# Fitting a minibinder to a cyclophilin-like surface

A tryptophan sits beside a proline on a helical stretch of the target, a cyclophilin-like domain-containing protein from Sutterellaceae. Nearby strands and loops add aromatic rings, glutamates and exposed backbone to the site.

The target sequence: MRKKLLPFVLSALLMGETVMAQTIEMIIGEQAFTIELLEHDAARAFADRLPMTLTFENFGSTERIAYLKQSLTIGSAPTSADPKVGDLAYYIPWGNICVFVKDFRHSEDLVPMGKMSFEATKALKESGNQPVTFRPVEKKQ

The starting minibinder, 63 residues long: METKEEKLKRLSKTFSERFLQVFLPDFLEKREEGMSDEELMKKLKKYYKKVKKKQLKKVLPKN

A model of the two together, with the target as the first chain:
Amino acid sequence: MRKKLLPFVLSALLMGETVMAQTIEMIIGEQAFTIELLEHDAARAFADRLPMTLTFENFGSTERIAYLKQSLTIGSAPTSADPKVGDLAYYIPWGNICVFVKDFRHSEDLVPMGKMSFEATKALKESGNQPVTFRPVEKKQ
Amino acid sequence: METKEEKLKRLSKTFSERFLQVFLPDFLEKREEGMSDEELMKKLKKYYKKVKKKQLKKVLPKN
């Protein structure tokens, strides 16, 4: 009895590794960057609306922000964050995407969404009012 | 369903809190020599009104 149960349990554990971060692209002019989104309801809701073109603005020296036309579904997503340079986030009260170009204090009502490379962060910091397009990563086939 | 007036009130309250968290450190860092605290706060309040007006235009619908 015990011998048959052990192989079955091991097989079930190996099949449980299906949760993966979703990857999207951010395009500014002719440059394309990949962004890894966190796995939660708000990140999924954002990804499901892609492709999307946004115009970012400076909000102080700390953030680049763009407003969404429609609020994201939050669901079970975390609603606070400790922002670091390169973090992509969503500010619930105003319905805007933020990219942090400086570290920032612990913030409530801020949903962590993903992280950008240094190169992607610099490109967005320097993009001014250029259109920024987010899109799904294209499949090979 | 949230009315336009209810949305404006909610947005104004949360903007005030967010604005101070983001902009007060910037104003303190860029303070000119000899500027009093009162002068700094007056400049901050003027900038607050300008930024708030700009941002509200982007999130409130027009008919």
């Amino acid at each position: 009895m015990r011998k048959k149960l052990l192989p079955f349990v091991l097989s079930a554990l190996l099949m449980g590794e299906t949760v993966m971060a979703q990857t999207i692209e951010m395009i500014i002019g002719e440059q394309a960057f990949t962004i890894e989104l966190l796995e939660h309801d708000a990140a999924r809701a954002f990804a499901d609306r892609l492709p999307m073109t946004l115009t970012f603005e400076n909000f102080g020296s700390t953030e680049r922000i763009a407003y969404l036309k429609q609020s994201l579904t939050i669901g079970s997503a975390p609603t606070s964050a400790d922002p670091k340079v390169g973090d992509l986030a969503y500010y619930i009260p105003w319905g805007n995407i933020c990219v942090f170009v400086k570290d920032f204090r612990h913030s409530e009502d801020l949903v962590p969404m993903g992280k950008m490379s240094f190169e992607a962060t610099k490109a967005l910091k320097e993009s001014g009012n250029q259109p920024v397009t987010f899109r799904p990563v294209e499949k090979k086939q | 369903m949230e009315t336009k007036e209810e949305k404006l009130k909610r947005l104004s309250k949360t903007f005030s809190e967010r604005f101070l968290q983001v902009f007060l450190p910037d104003f303190l860092e860029k303070r000119e020599e000899g500027m009093s605290d009162e002068e700094l706060m007056k400049k901050l309040k003027k900038y607050y009104k300008k930024v708030k007006k700009k941002q509200l235009k982007k999130v409130l619908p027009k008919n």

Every structure and binding outcome here is a computational prediction, and none comes from an assay.

The binder's first helix runs from that tryptophan, target W94, across target F59 to the target's G60–S61 loop. Its second helix meets target E57, Y67 and W94. Each mutant is made from the best design so far, called the template, and compared with it.

## Along the first helix

Suppose you need a binder at least as good as the template: does V22H clear that bar? No, it is predicted to fall far short. Binder V22 rests against target F59 and F104, and with histidine there, no reliable binding arrangement emerges. A larger, more polar side chain probably suits these nonpolar rings less well.

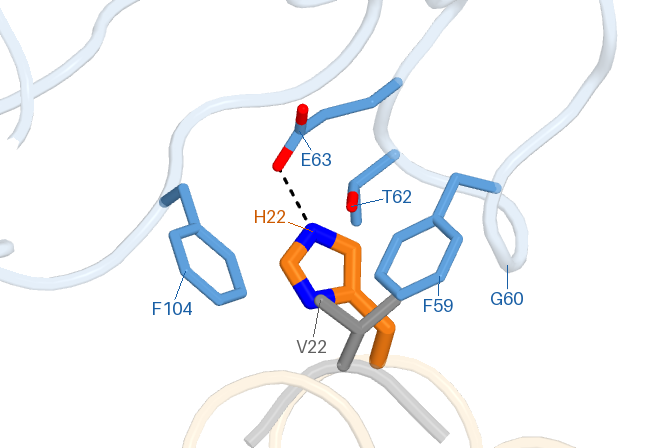
V22H, with the old side chain in gray, the new one in orange, and target F59, E63 and F104 among the residues in blue. Throughout, dashed lines are the polar contacts of just the one model drawn; a bond that most other predictions lack is treated as absent in the text.

Is T14M with D26H affinity-enhancing, affinity-reducing or neutral? Strongly reducing, by prediction. Binder T14 touches target P93 and hydrogen-bonds to W94, while binder D26 hydrogen-bonds to target S61, including its backbone. Both small polar residues give way to bulkier ones, but the mutant cannot be placed with confidence and neither substitution can be blamed alone.

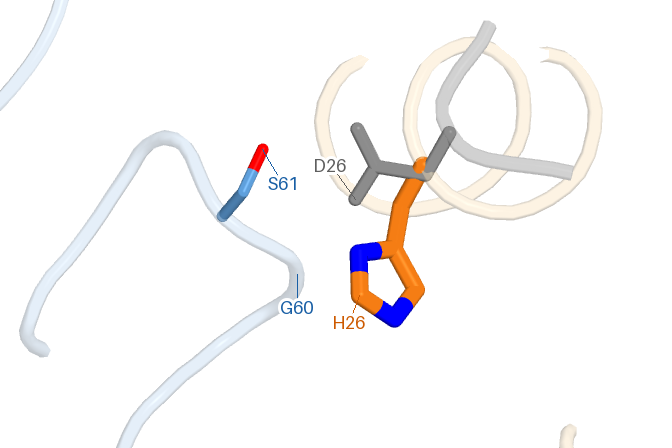
D26H near target G60 and S61, with the mutant overlaid on the template's pose.

Would R10Y loosen the binder's grip? Yes, its predicted grip weakens. Binder R10 donates a hydrogen bond to the backbone of target P93, whereas tyrosine only leans against the proline. That packing apparently does not repay the lost bond.

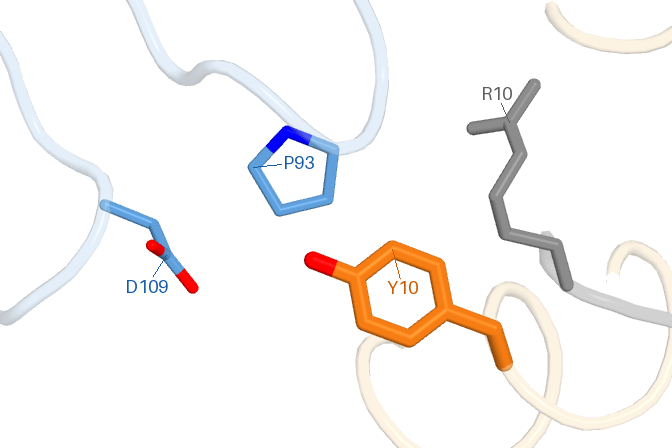
R10Y beside target P93 and D109.

Does E17K with V22H measure up to the template? No, its computed binding is far poorer, with no dependable placement. Binder E17, also on the first helix, has no lasting target contact. V22H already does comparable damage alone, so this says little about the charge reversal.

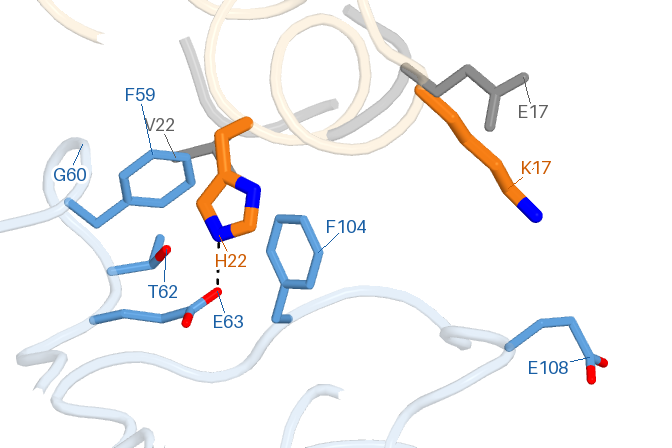
V22H and E17K with target F59, E63, F104 and E108.

## The second helix and the connecting loop

How would you categorise K58N? As sharply reducing predicted affinity. Binder K58, on the second helix, lies along target E57 and Y67 and forms a salt bridge with E57. Asparagine lacks both the reach and the charge, which may explain why the mutant finds no convincing fit.

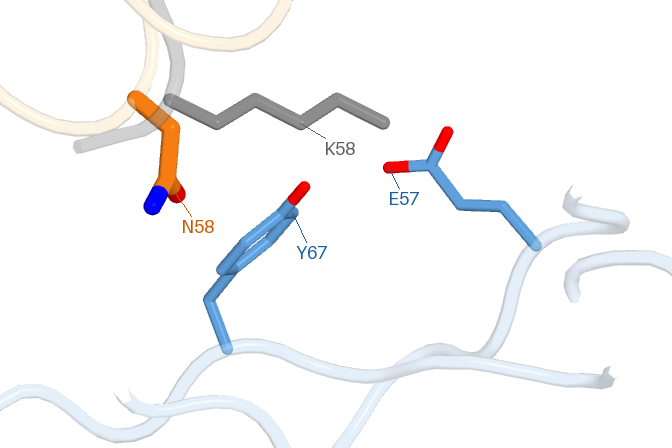
K58N superimposed on the template's pose, near target E57 and Y67.

If M35E were made, would it lose hold of the target? No, its hold is expected to tighten. Position 35 lies in the binder's loop, where neither methionine nor glutamate keeps contact with the target, so the contacts do not explain the gain. M35E joins the template.

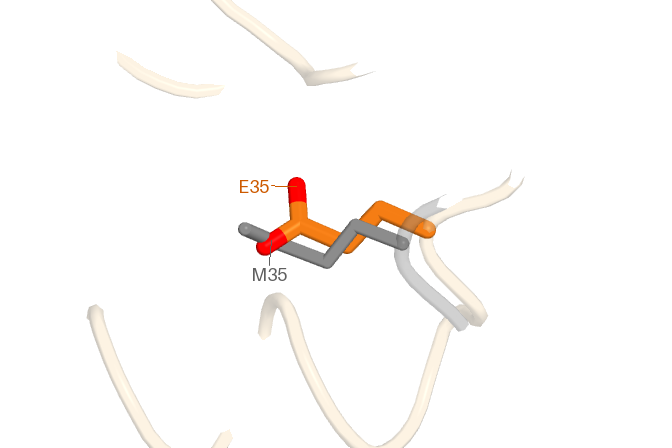
M35E, with no target residue close enough to be drawn.

Can K58N match this new template? No, again it is predicted to fall far below, without a trustworthy placement. The loop substitution seems to do nothing to relieve the dependence on lysine pairing with target E57.

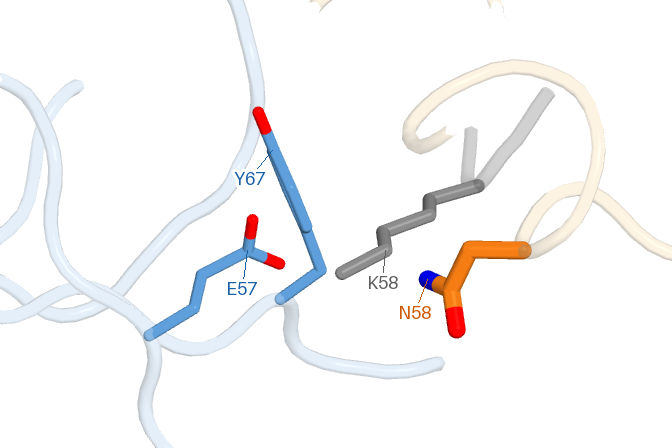
K58N beside target E57 and Y67, laid onto the template's pose.

## The middle of the first helix

Does T14N with V22H enhance affinity, reduce it or leave it alone? Computed affinity drops steeply, and the bound arrangement is uncertain. Asparagine can hydrogen-bond but lacks threonine's methyl group, so it may fit target P93 and W94 differently. However, losing valine against target F59 and F104 could account for the drop by itself.

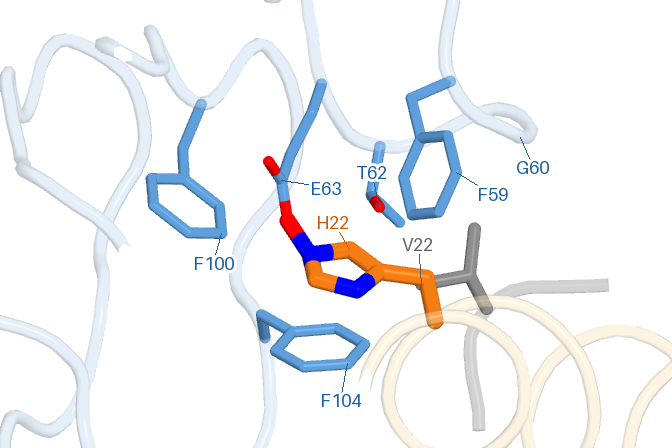
V22H among target F59, E63, F100 and F104.

Would T14N with E17K lose grip? Yes, the modelled grip loosens greatly, and no clear binding mode appears. Binder T14 engages target P93 and W94 while binder E17 has no steady partner, making T14N the likelier cause, though the pair cannot prove it.

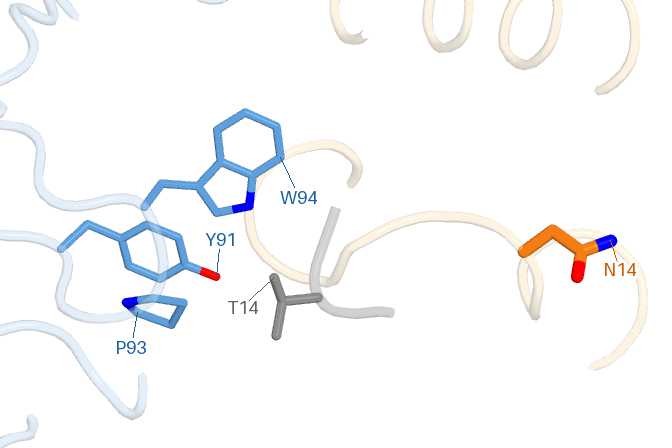
T14N overlaid on the template's pose, with target Y91, P93 and W94.

Does V22H alone clear the bar now that the template carries M35E? No, it falls short in the prediction. This time there is a structure to inspect: histidine still touches target F59 and F104, and also contacts and hydrogen-bonds to E63. Meanwhile, binder D26 loses its bond to the backbone of target S61. A new hydrogen bond may be a poor bargain if it disturbs an existing one.

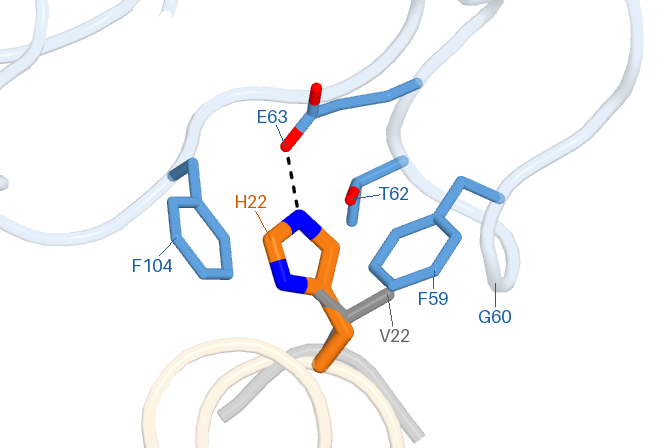
V22H with target F59, T62, E63 and F104.

## Around the aromatic rings and the serine loop

Which category fits L11F with V51E? Affinity-enhancing, as modelled. On the first helix, binder F11 keeps leucine's contact with target W94, though its backbone no longer hydrogen-bonds there. On the second, binder E51 settles against target F59, which valine only grazes.

Elsewhere, binder R10, R18 and Q21 gain packing with target P93, W94 and F104 respectively, while binder F15 leaves target F59 and binder L56 leaves target W94. The larger side chains may reseat the helices favorably, but their contributions cannot be separated. Both enter the template.

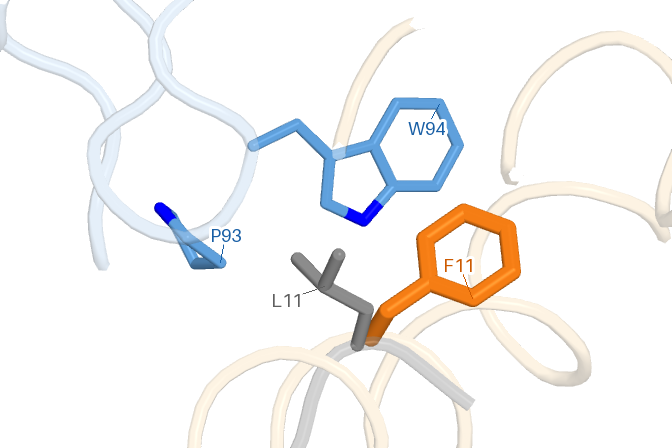
L11F next to target P93 and W94.

Would D26Q weaken the hold? Yes, it is predicted to. Glutamine preserves the hydrogen bonding to target S61 and adds contact with G60, but binder Q21 slips off target F104. Aspartate's shorter reach or its charge may suit this loop better.

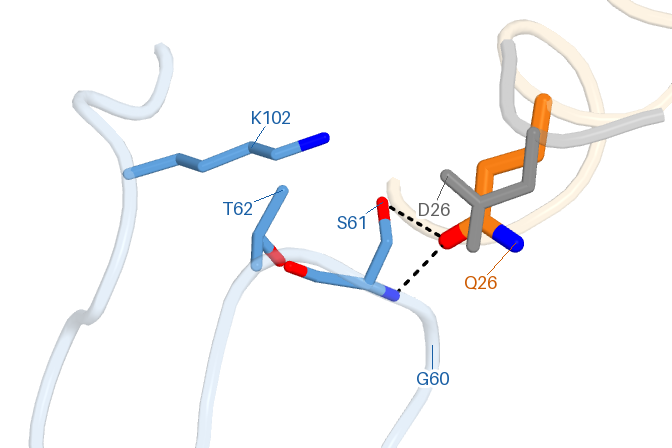
D26Q near target G60, S61, T62 and K102.

Is Q21W with K58V at least as good as the template? No, predicted binding is far worse, and the complex is poorly defined. Binder Q21, on the first helix, touches target F104 and R105 and hydrogen-bonds to the latter. Tryptophan may crowd that spot, and valine cannot keep the salt bridge to target E57. The result echoes K58N, though either substitution could contribute.

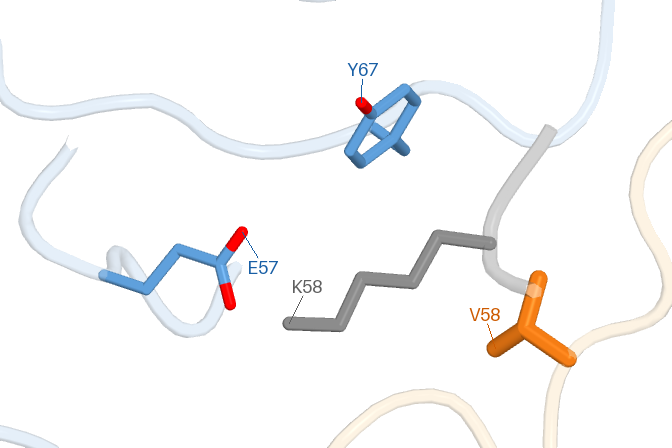
K58V by target E57 and Y67, superimposed on the template's pose.

Is Q21T with D26H enhancing, reducing or neutral? It greatly reduces expected affinity and leaves the placement unresolved. Threonine may be too short to reach target R105, and histidine may fit awkwardly at target S61. Neither is tested alone.

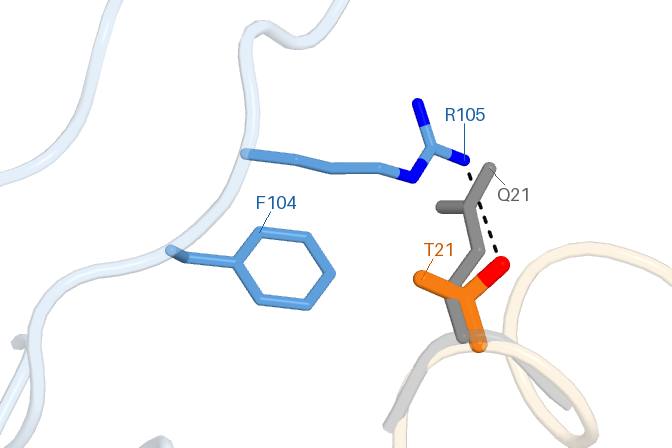
Q21T beside target F104 and R105.

Would F11I with F15G lose its grip? Yes, the computed grip is much looser, with no reliable fit. Both first-helix phenylalanines press against target W94. The pair removes those rings, and glycine also tends to destabilise helices, so packing and fold may both suffer.

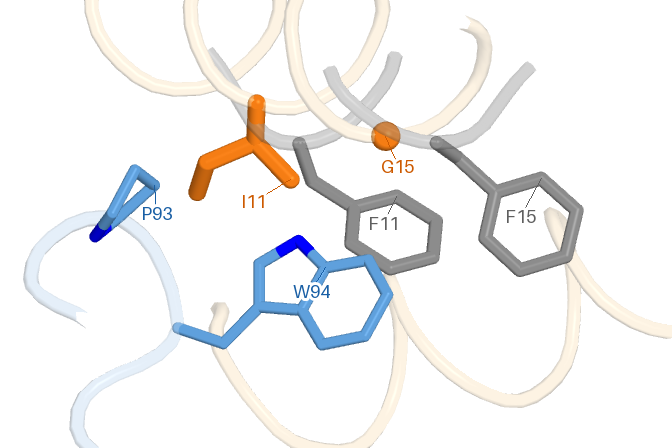
F15G and F11I with target P93 and W94.

Does F23V reach the template's standard? No, it is predicted to miss by a wide margin. Binder F23, on the first helix, spans target F59 and G60, whereas valine reaches only F59. Binder R10, Q21 and Q55 also lose packing with target P93, F104 and F59 respectively, suggesting that the ring helps seat the whole binder.

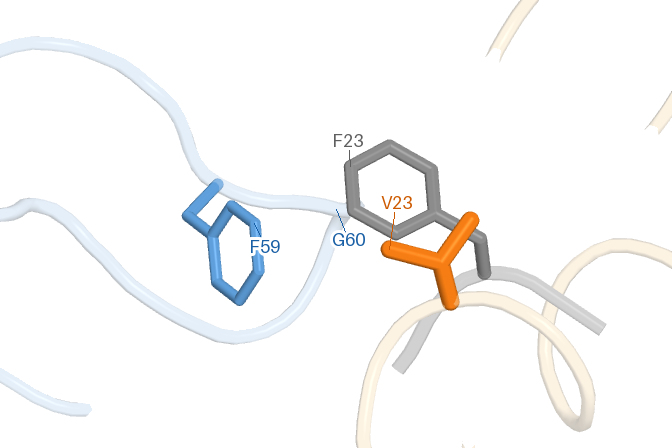
F23V next to target F59 and G60.

How would you classify F23Y with Q55F? As enhancing predicted affinity. Binder Y23 still covers target F59 and G60 and adds a hydrogen bond to the G60 backbone. On the second helix, position 55 trades hydrogen bonds to target E57 and Y67, and contact with F59, for ring packing against Y67 and W94.

Binder T14 gains packing with target W94, and binder F15 regains target F59. Binder R10 and E51 lose packing with target P93 and F59 respectively, and binder K54 loses its salt bridge to target E57. The added hydroxyl, the added ring or both may outweigh these losses. The template takes both substitutions.

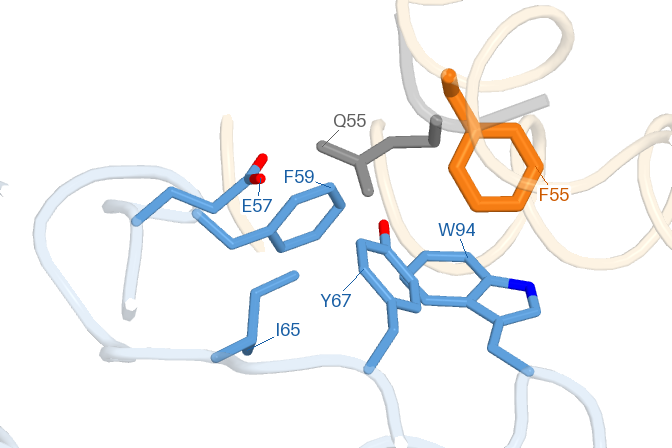
Q55F among target E57, F59, I65, Y67 and W94.

If R10K and F15I were made together, would the grip slacken? Yes, severely by prediction, and no credible arrangement is found. Lysine keeps the charge but may miss arginine's bond to the target P93 backbone. Isoleucine stays nonpolar but has no ring to span target F59 and W94. Either could be responsible.

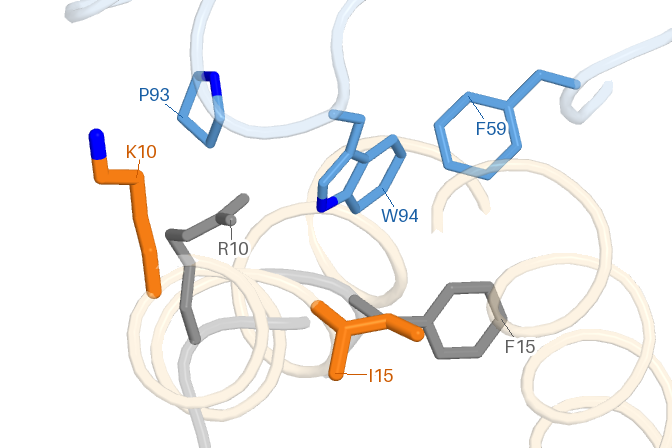
F15I and R10K with target F59, P93 and W94.

## The whole interface

The best design carries L11F, F23Y, M35E, V51E and Q55F. It is predicted to bind far better than the start, and its interface is modelled with confidence.

Its sequence: METKEEKLKRFSKTFSERFLQVYLPDFLEKREEGESDEELMKKLKKYYKKEKKKFLKKVLPKN

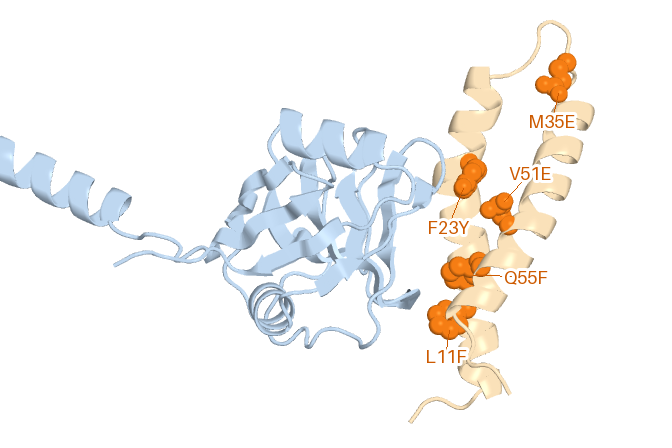
The final complex, with the target in pale blue, the binder in pale orange and side chains that differ from the start as orange spheres.

The predictions favor a binder that covers the target's aromatic surface with rings of its own: F11 on target W94, F15 across target F59 and W94, F55 against target Y67 and W94, and Y23 over target F59 and G60. The evidence for a ring is most direct at position 23, since the others change only in pairs. At binder position 22, compact valine is preferred to histidine against target F59 and F104.

Around this core, the predictions favor polar side chains of the right length: binder R10 for the target P93 backbone, binder D26 for target S61, and binder K58 for target E57. Binder T14 and Q21 also look worth keeping, on less direct evidence. Binder R18 and E29 form salt bridges with target E63 and K102 respectively, but are never varied.

The changes to avoid, by these predictions, are shrinking the interface rings, replacing the lysine at position 58 with a short neutral residue, and adding a local contact that costs an established one elsewhere.